# Tuning a minibinder against a Spirochaetota cytidylate kinase

The surface this binder covers on cytidylate kinase from Spirochaetota has a mixed character. One side offers nonpolar side chains bordered by polar ones, while the other is crowded with arginines and glutamates. A 68-residue minibinder spans both, using three helices and a loop.

Target sequence: MIVAISGKSGCGNSTVSRMVAERLGLRWINYTFRNISQEQGVPFEQILKEAQESPRWDLYLDERQKNLLQEGTCVLGSRLAIWLAPPEAFKVYLYAPLEVRARRIQKREGGRFEEILEETRERDRRDAGRYLALYGIDIDRYEEVADLVIDTTELTPEEITERIVAGVQKGA

Starting binder: MTRRERIKAEARRLARRAHWNGPRSPAFKALQRFVRENGIPEEAKYDYLERLDAGDDGDDEDAFEPLD

Modelled complex:
Amino acid sequence: MIVAISGKSGCGNSTVSRMVAERLGLRWINYTFRNISQEQGVPFEQILKEAQESPRWDLYLDERQKNLLQEGTCVLGSRLAIWLAPPEAFKVYLYAPLEVRARRIQKREGGRFEEILEETRERDRRDAGRYLALYGIDIDRYEEVADLVIDTTELTPEEITERIVAGVQKGA
Amino acid sequence: MTRRERIKAEARRLARRAHWNGPRSPAFKALQRFVRENGIPEEAKYDYLERLDAGDDGDDEDAFEPLD
Repeated sequence: MIVAISGKSGCGNSTVSRMVAERLGLRWINYTFRNISQEQGVPFEQILKEAQESPRWDLYLDERQKNLLQEGTCVLGSRLAIWLAPPEAFKVYLYAPLEVRARRIQKREGGRFEEILEETRERDRRDAGRYLALYGIDIDRYEEVADLVIDTTELTPEEITERIVAGVQKGA
Repeated sequence: MTRRERIKAEARRLARRAHWNGPRSPAFKALQRFVRENGIPEEAKYDYLERLDAGDDGDDEDAFEPLD
């Protein structure tokens, strides 16, 4: 069983993917720059300094996450998860409008809404541009890839998790 | 809240935004400028970003203590 969950900033990818993994008894993939640092024996500071100048470590991270997905019995939540996952994975996209996502980020982080809205818009644009340039992936075309699309606007993480678990049990 | 406490709280806020937006983002550069301008050791920035990367969202009130 492989579950891949994607969504833009503020859709709850990490929280929902962890909850889904717990509910299904699957391994939660939480592989980050810190894991690269531990595996490669390179200080985290050095990884981050290099990542400021090049996407090399971002590319390494994506490849490692792809390989971890192929091992099976897992859940991954990330921007690219549904595009990295093998064909047999259950693929979920979490949707919310930009303004809704910015409000969720504001609630979590604090700060001025207009500033967070602009940062979120810029992050969306940077992510979309980067993934298209690096991989030829248009992340706005998620309907072509996802098995399940959830509009999360009025849903809690618990309600989103329940819908994913139900979808896995029906679609498996 | 003291000036010192406000500086540390702002550094933590900027670090979360820098982590969220990535190492090549304007938010990351803003954190770097703030840390430098307020006499905060560079290692404090990397230590805090490493904790955020590990999923530690705790409010560490001692993070980003200025050297002065």

The structures and the direction of every change in binding are computed predictions, with no measurement to confirm them. Each mutant is compared with the parent, the best design up to that point, and its substitutions are carried forward only if it improves on that parent.

## The helices on either side of the interface

Y46V, in the binder's third helix, is expected to reduce affinity sharply. The tyrosine lies against the target's E45, L48 and K49, and with valine the complex can no longer be placed with confidence. A short, branched side chain probably cannot cover the same surface, though without a reliable structure that remains a guess.

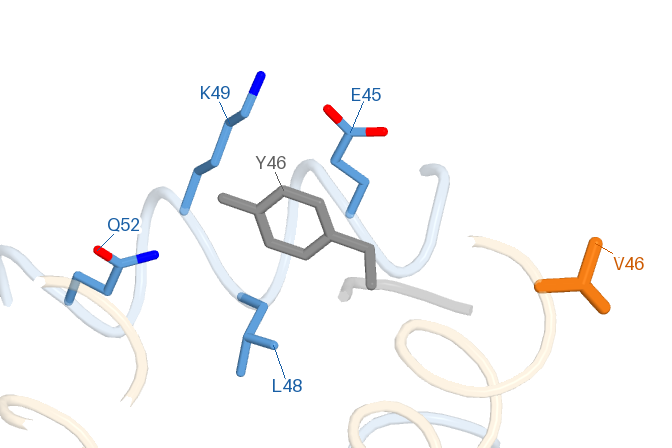
Y46V overlaid on the parent's pose near target E45, L48, K49 and Q52, with the old side chain gray, the new one orange and target residues blue. Here and below, any dashes link polar atoms that lie close in one sampled model; the discussion ignores those that don't recur across predictions.

With W20R, in the first helix, predicted affinity is higher. Tryptophan rests against the target's S9, I105 and R108. Arginine keeps the I105 contact and the backbone hydrogen bond to target R123, and adds salt bridges to target E109 and E119. Pairing with these glutamates seems to outweigh both the loss of the ring and the nearby positive charge of target R108. This mutant becomes the parent.

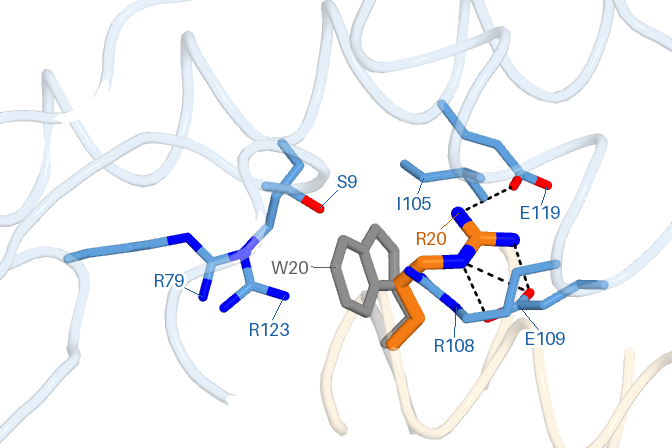
W20R among target S9, I105, R108, E109, E119 and R123.

K45M+D53Y, both in the third helix, is expected to enhance affinity. Binder position 45 makes no lasting contact as either lysine or methionine. At position 53, aspartate touches the target's T32, R34 and F44, with hydrogen bonds to T32 and the R34 backbone. Tyrosine has a backbone hydrogen bond to T32 and settles against the target's F33, F44 and L48, while binder P23 also comes to touch F33 and L48. An aromatic ring plausibly suits this nonpolar patch better than a carboxylate, but neither substitution is tested alone. Both pass into the new parent.

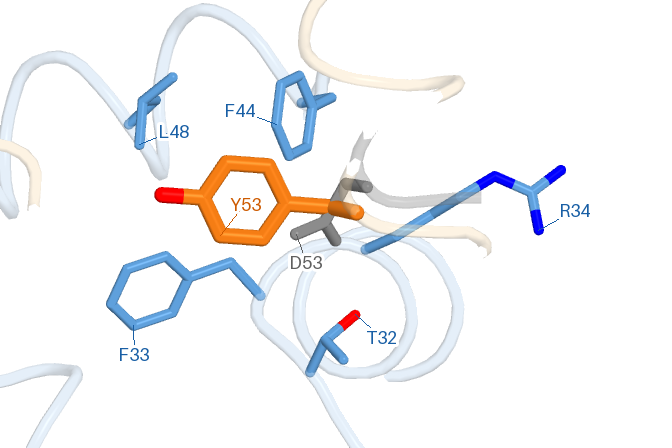
D53Y beside target T32, F33, R34, F44 and L48.

## The end of the first helix and the L48 patch

Predicted affinity is much lower for N21P. The parent's asparagine closes the first helix, hydrogen bonding to target E119 and making backbone hydrogen bonds to target R123 and R126. The mutant yields no trustworthy binding arrangement. Proline restricts the backbone and lacks an amide hydrogen, so it may distort the shape these bonds require.

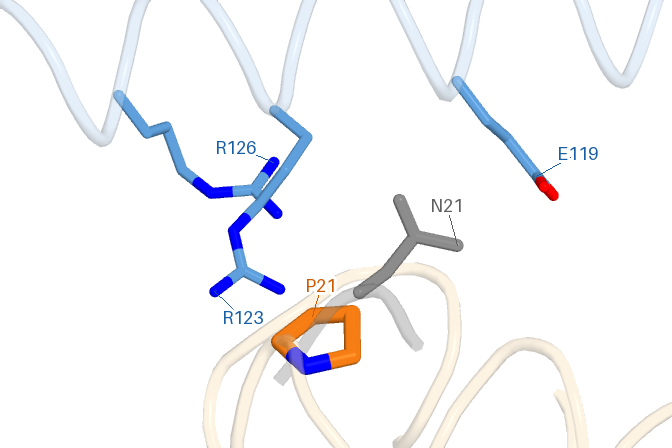
N21P overlaid on the parent's pose near target E119, R123 and R126.

N21Q+Y46N is also expected to reduce affinity greatly. Glutamine keeps the backbone bonds and makes a further hydrogen bond to target R126, though it now merely touches target E119. Asparagine at position 46 reaches only target E45, giving up the tyrosine's contacts with L48 and K49 and its hydrogen bond to Q52. The binder shifts, picking up contacts at target N30 and T32 but losing the salt bridge from its own E42 to target K49. The missing tyrosine is the likelier cause, although the pair cannot establish that.

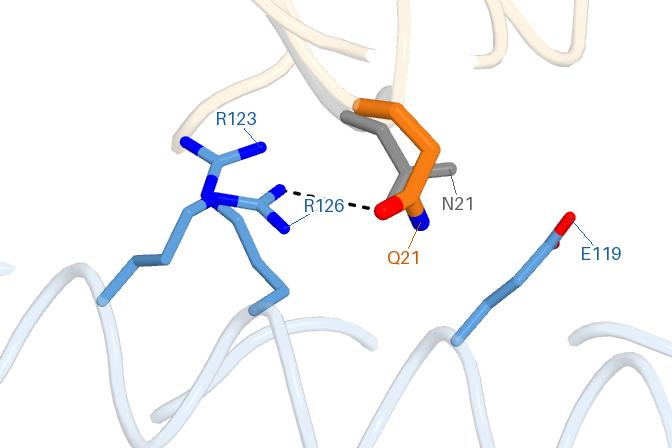
N21Q with target E119, R123 and R126.

Y46H on its own gives a far lower predicted affinity. Histidine is aromatic, yet it too retains only the contact with target E45. The binder again moves, separating its P23 from target L48 and its E42 from target K49. A smaller, more polar ring apparently cannot replace tyrosine, which covers L48 while extending a hydroxyl toward target Q52.

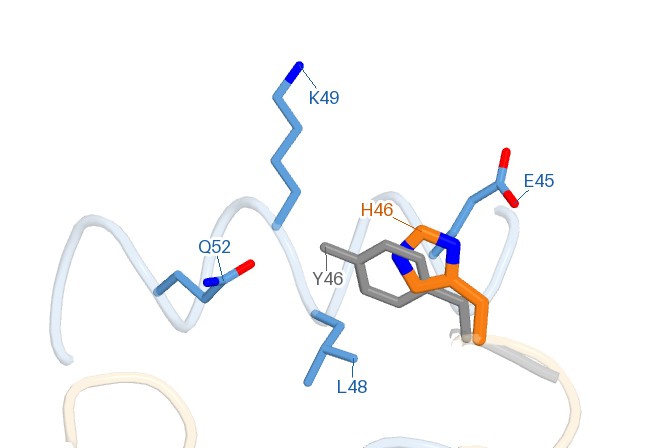
Y46H beside target E45, L48, K49 and Q52.

For S25Y+Y46Q, the expected result is a large reduction in affinity. Serine 25, in the binder's loop, only grazes target R126, whereas tyrosine lies against both R123 and R126. Glutamine at position 46 is left with target E45 alone, and the hydrogen bonds from binder N21 to target R126 and from binder Q32 to target Q52 disappear. The result matches the other replacements of Y46, so it says little about S25Y itself.

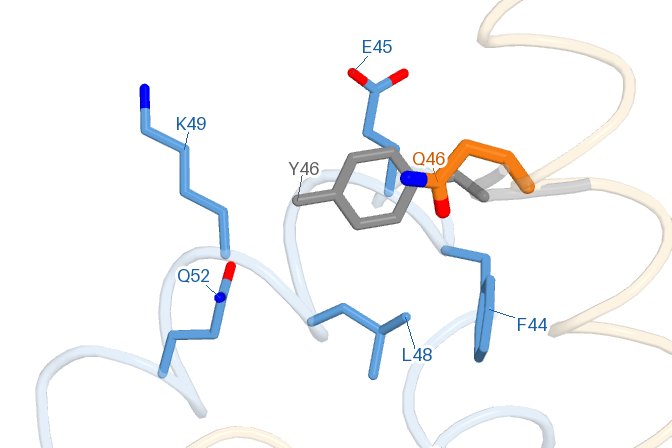
Y46Q near target F44, E45, L48, K49 and Q52.

## Charged contacts along the helices

R17D is expected to reduce affinity substantially. This first-helix arginine forms a salt bridge with target E119, and aspartate puts a negative charge beside that same glutamate. Binder R20 and N21 lose their bonds to E119 too, and the more distant bridge from binder E42 to target K49 breaks. Turning attraction into repulsion probably unsettles the whole network around E119.

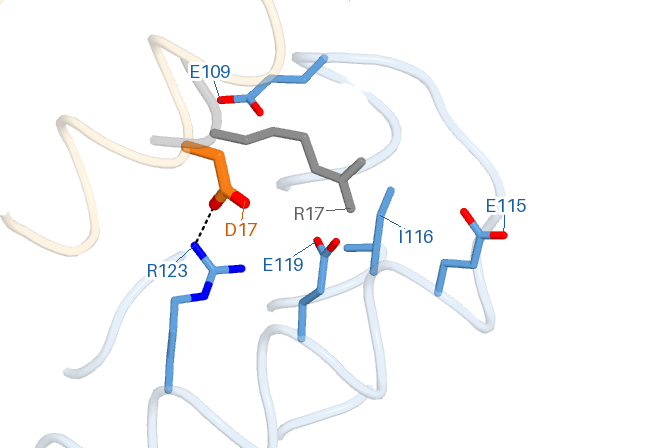
R17D near target E109, E115, I116, E119 and R123.

Predicted affinity is far lower with F28E+E50A. In the binder's second helix, phenylalanine touches the target's L48 and Q52, while glutamate reaches only Q52. In the third helix, alanine keeps a contact with target F44 but gives up the salt bridge to target R34. Binder P23 also leaves L48, and binder Y46 loses its hydrogen bond to Q52. Either the lost nonpolar cover or the lost charge pair could be responsible.

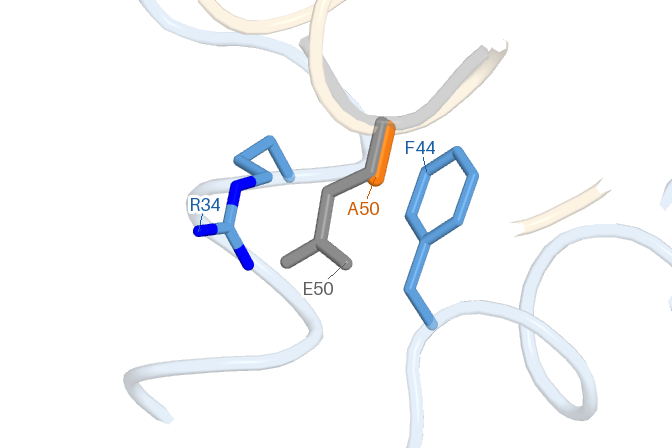
E50A beside target R34 and F44.

N21F is expected to leave affinity about the same. Phenylalanine cannot make the asparagine's hydrogen bond to target E119, but it lies against the target's E119, T120 and R123 and preserves the backbone bonds to R123 and R126. Binder R20 loses its salt bridge to E119, while binder R17 gains one to target E109, along with contacts at G110 and I116. These changes may cancel out. Set beside N21P, the result suggests that backbone shape matters more here than side-chain identity. The parent keeps N21.

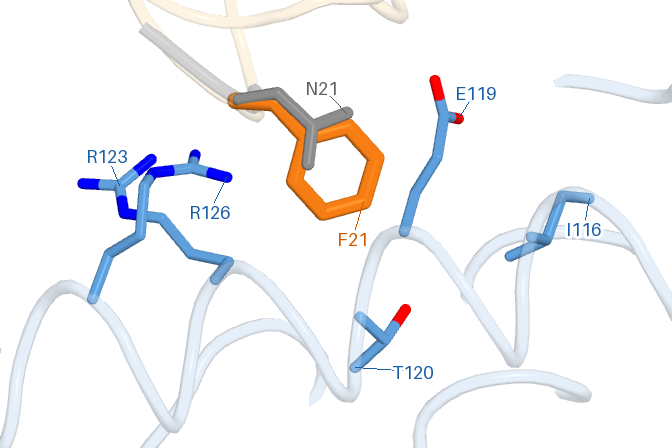
N21F with target I116, E119, T120, R123 and R126.

G22Q+E42Q is expected to reduce affinity by a wide margin. Glutamine at loop position 22 makes fuller contact with target R123 than glycine does. At position 42 in the third helix, removing the charge relieves a close approach to target E45 but sacrifices the salt bridge to target K49. The binder shifts, and its P23 loses target L48. Glycine may permit a turn that other residues resist, or the salt bridge may be important, and this mutant cannot separate the two.

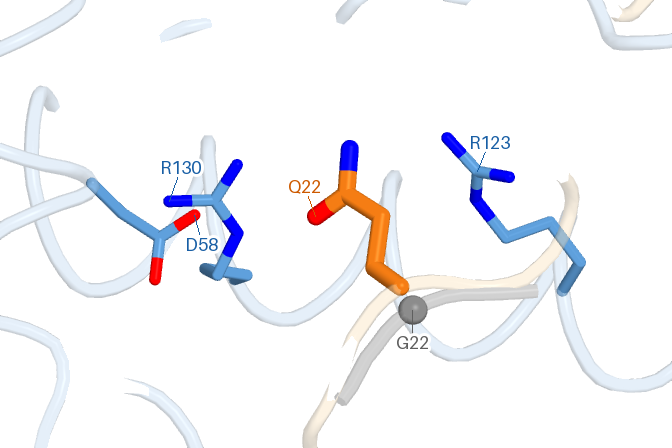
G22Q near target D58, R123 and R130.

With E50I, predicted affinity is again much lower. Isoleucine touches the target's R34 and F44 just as glutamate does, and the only contact lost is the salt bridge to R34. That points to the negative charge as the useful feature, consistent with the mutant containing E50A. Isoleucine's branched shape may add a cost of its own.

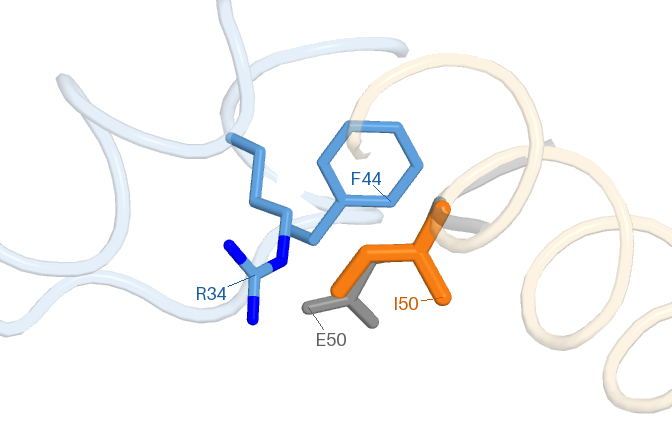
E50I against target R34 and F44.

## The loop and its neighbors

R17V+G22W is expected to reduce affinity severely. In the parent, R17 pairs with target E119 and G22 only brushes target R123. The mutant has no dependable modelled complex, so its contacts cannot explain the result. Valine cannot form the salt bridge, and tryptophan puts great bulk where there was no side chain, so either could be disruptive.

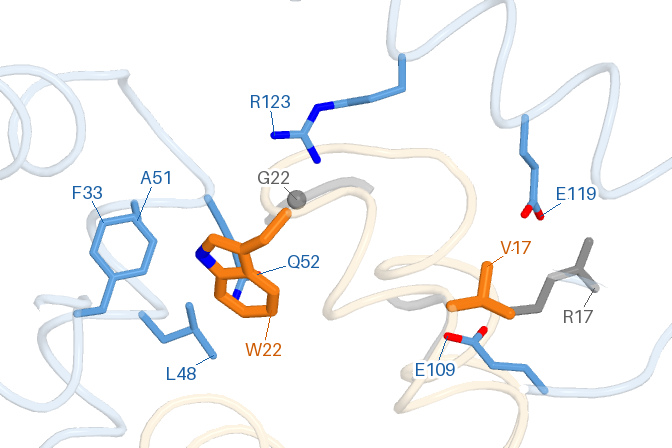
R17V+G22W overlaid on the parent's pose near target F33, L48, A51, Q52, E109, E119 and R123.

Predicted affinity is far lower for G22D+R24L. Aspartate gains a salt bridge to target R126, but leucine abandons most of what R24 does. That arginine hydrogen bonds to the backbone of the target's A51 and S54, touches Q52, S54 and P55, and pairs with D58. Leucine keeps only Q52. The binder moves, and its R20, N21 and P23 lose contacts with target I105, R126 and A51, respectively. The new charge pair does not appear to offset these losses.

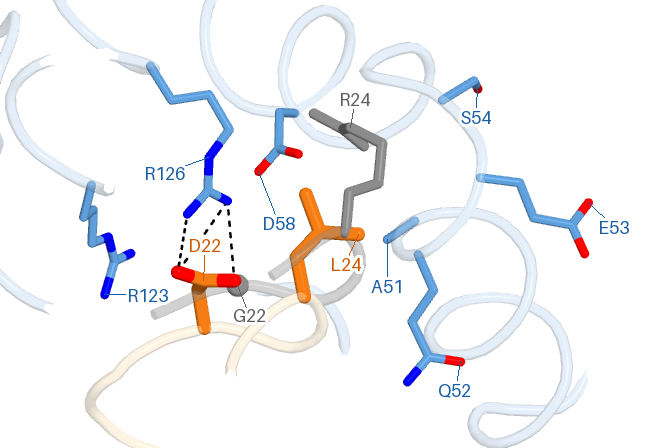
G22D+R24L near target A51, Q52, S54, D58, R123 and R126.

R24Y alone is expected to reduce affinity greatly. Tyrosine touches target Q52 and hydrogen bonds to target R130, removing the close approach of like charges there. However, the bonds to the target's A51 and S54 backbone and the salt bridge to D58 are gone. Arginine probably suits this site because its positive tip can serve backbone carbonyls and a carboxylate together, which neither tyrosine nor leucine can do.

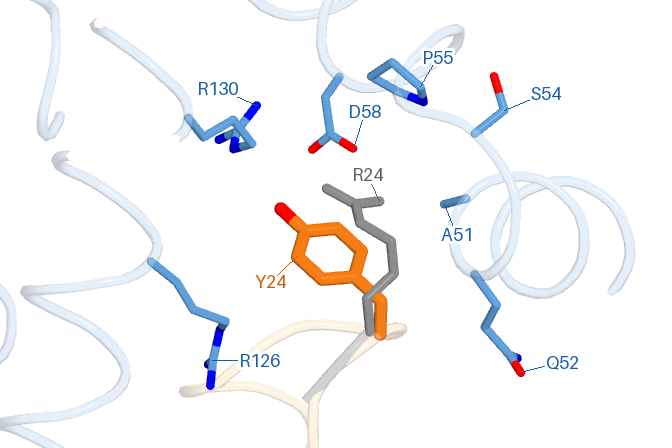
R24Y among target A51, Q52, S54, P55, D58, R126 and R130.

P26R, at the start of the second helix, leaves predicted affinity essentially unchanged. Proline has only a glancing contact with target R126, while arginine forms a salt bridge to target E122. An exposed charge pair at the rim may be worth little in water, but the contacts do not settle why it brings no gain. The parent keeps P26.

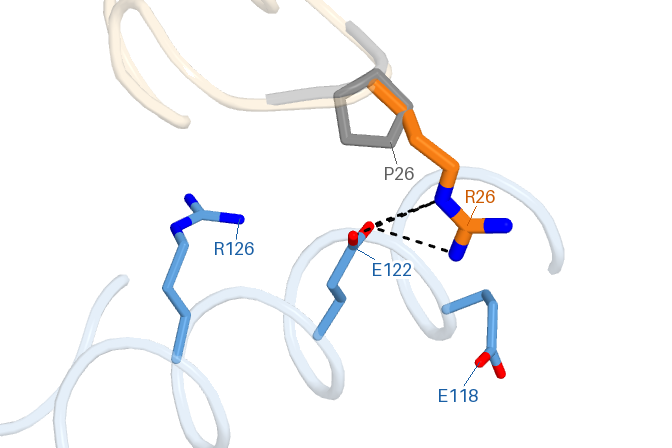
P26R near target E118, E122 and R126.

## What this surface asks of a binder

The best design carries W20R+K45M+D53Y. Its interface is modelled with confidence, and its predicted affinity is much higher than that of the starting binder.

Final binder: MTRRERIKAEARRLARRAHRNGPRSPAFKALQRFVRENGIPEEAMYDYLERLYAGDDGDDEDAFEPLD

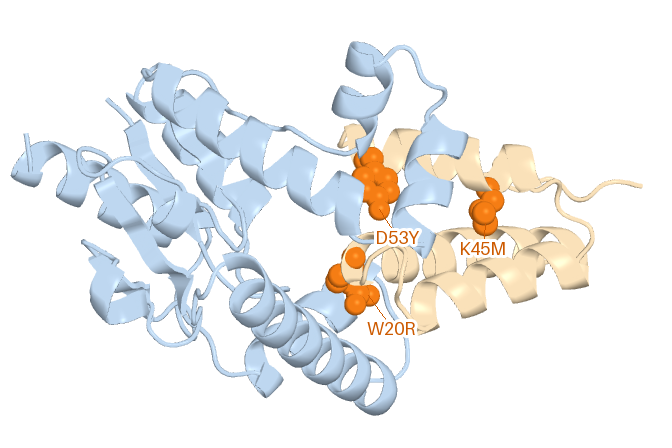
The final complex, with the target pale blue, the binder pale orange and the side chains that differ from the start shown as orange spheres.

On the nonpolar side, the predictions favor large aromatic residues over the target's F33, F44 and L48. Binder Y46 has the strongest support, since every replacement tried lowers predicted affinity. Binder Y53 and F28 also fit this patch, though each is changed only alongside another substitution.

Elsewhere, the predictions favor matched charges: binder R17 and R20 facing target E119 and E109, binder R24 reaching target D58 and the nearby backbone, and binder E50 facing target R34. Binder position 21 accepts asparagine or phenylalanine, and position 26 accepts proline or arginine. Keeping binder G22 and E42 is prudent, although neither is tested alone.

The changes to avoid, according to the predictions, are a smaller side chain at binder position 46, an acid at 17, a proline at 21, and uncharged replacements at 24 or 50. New contacts at the rim are not expected to make up for losing these anchors.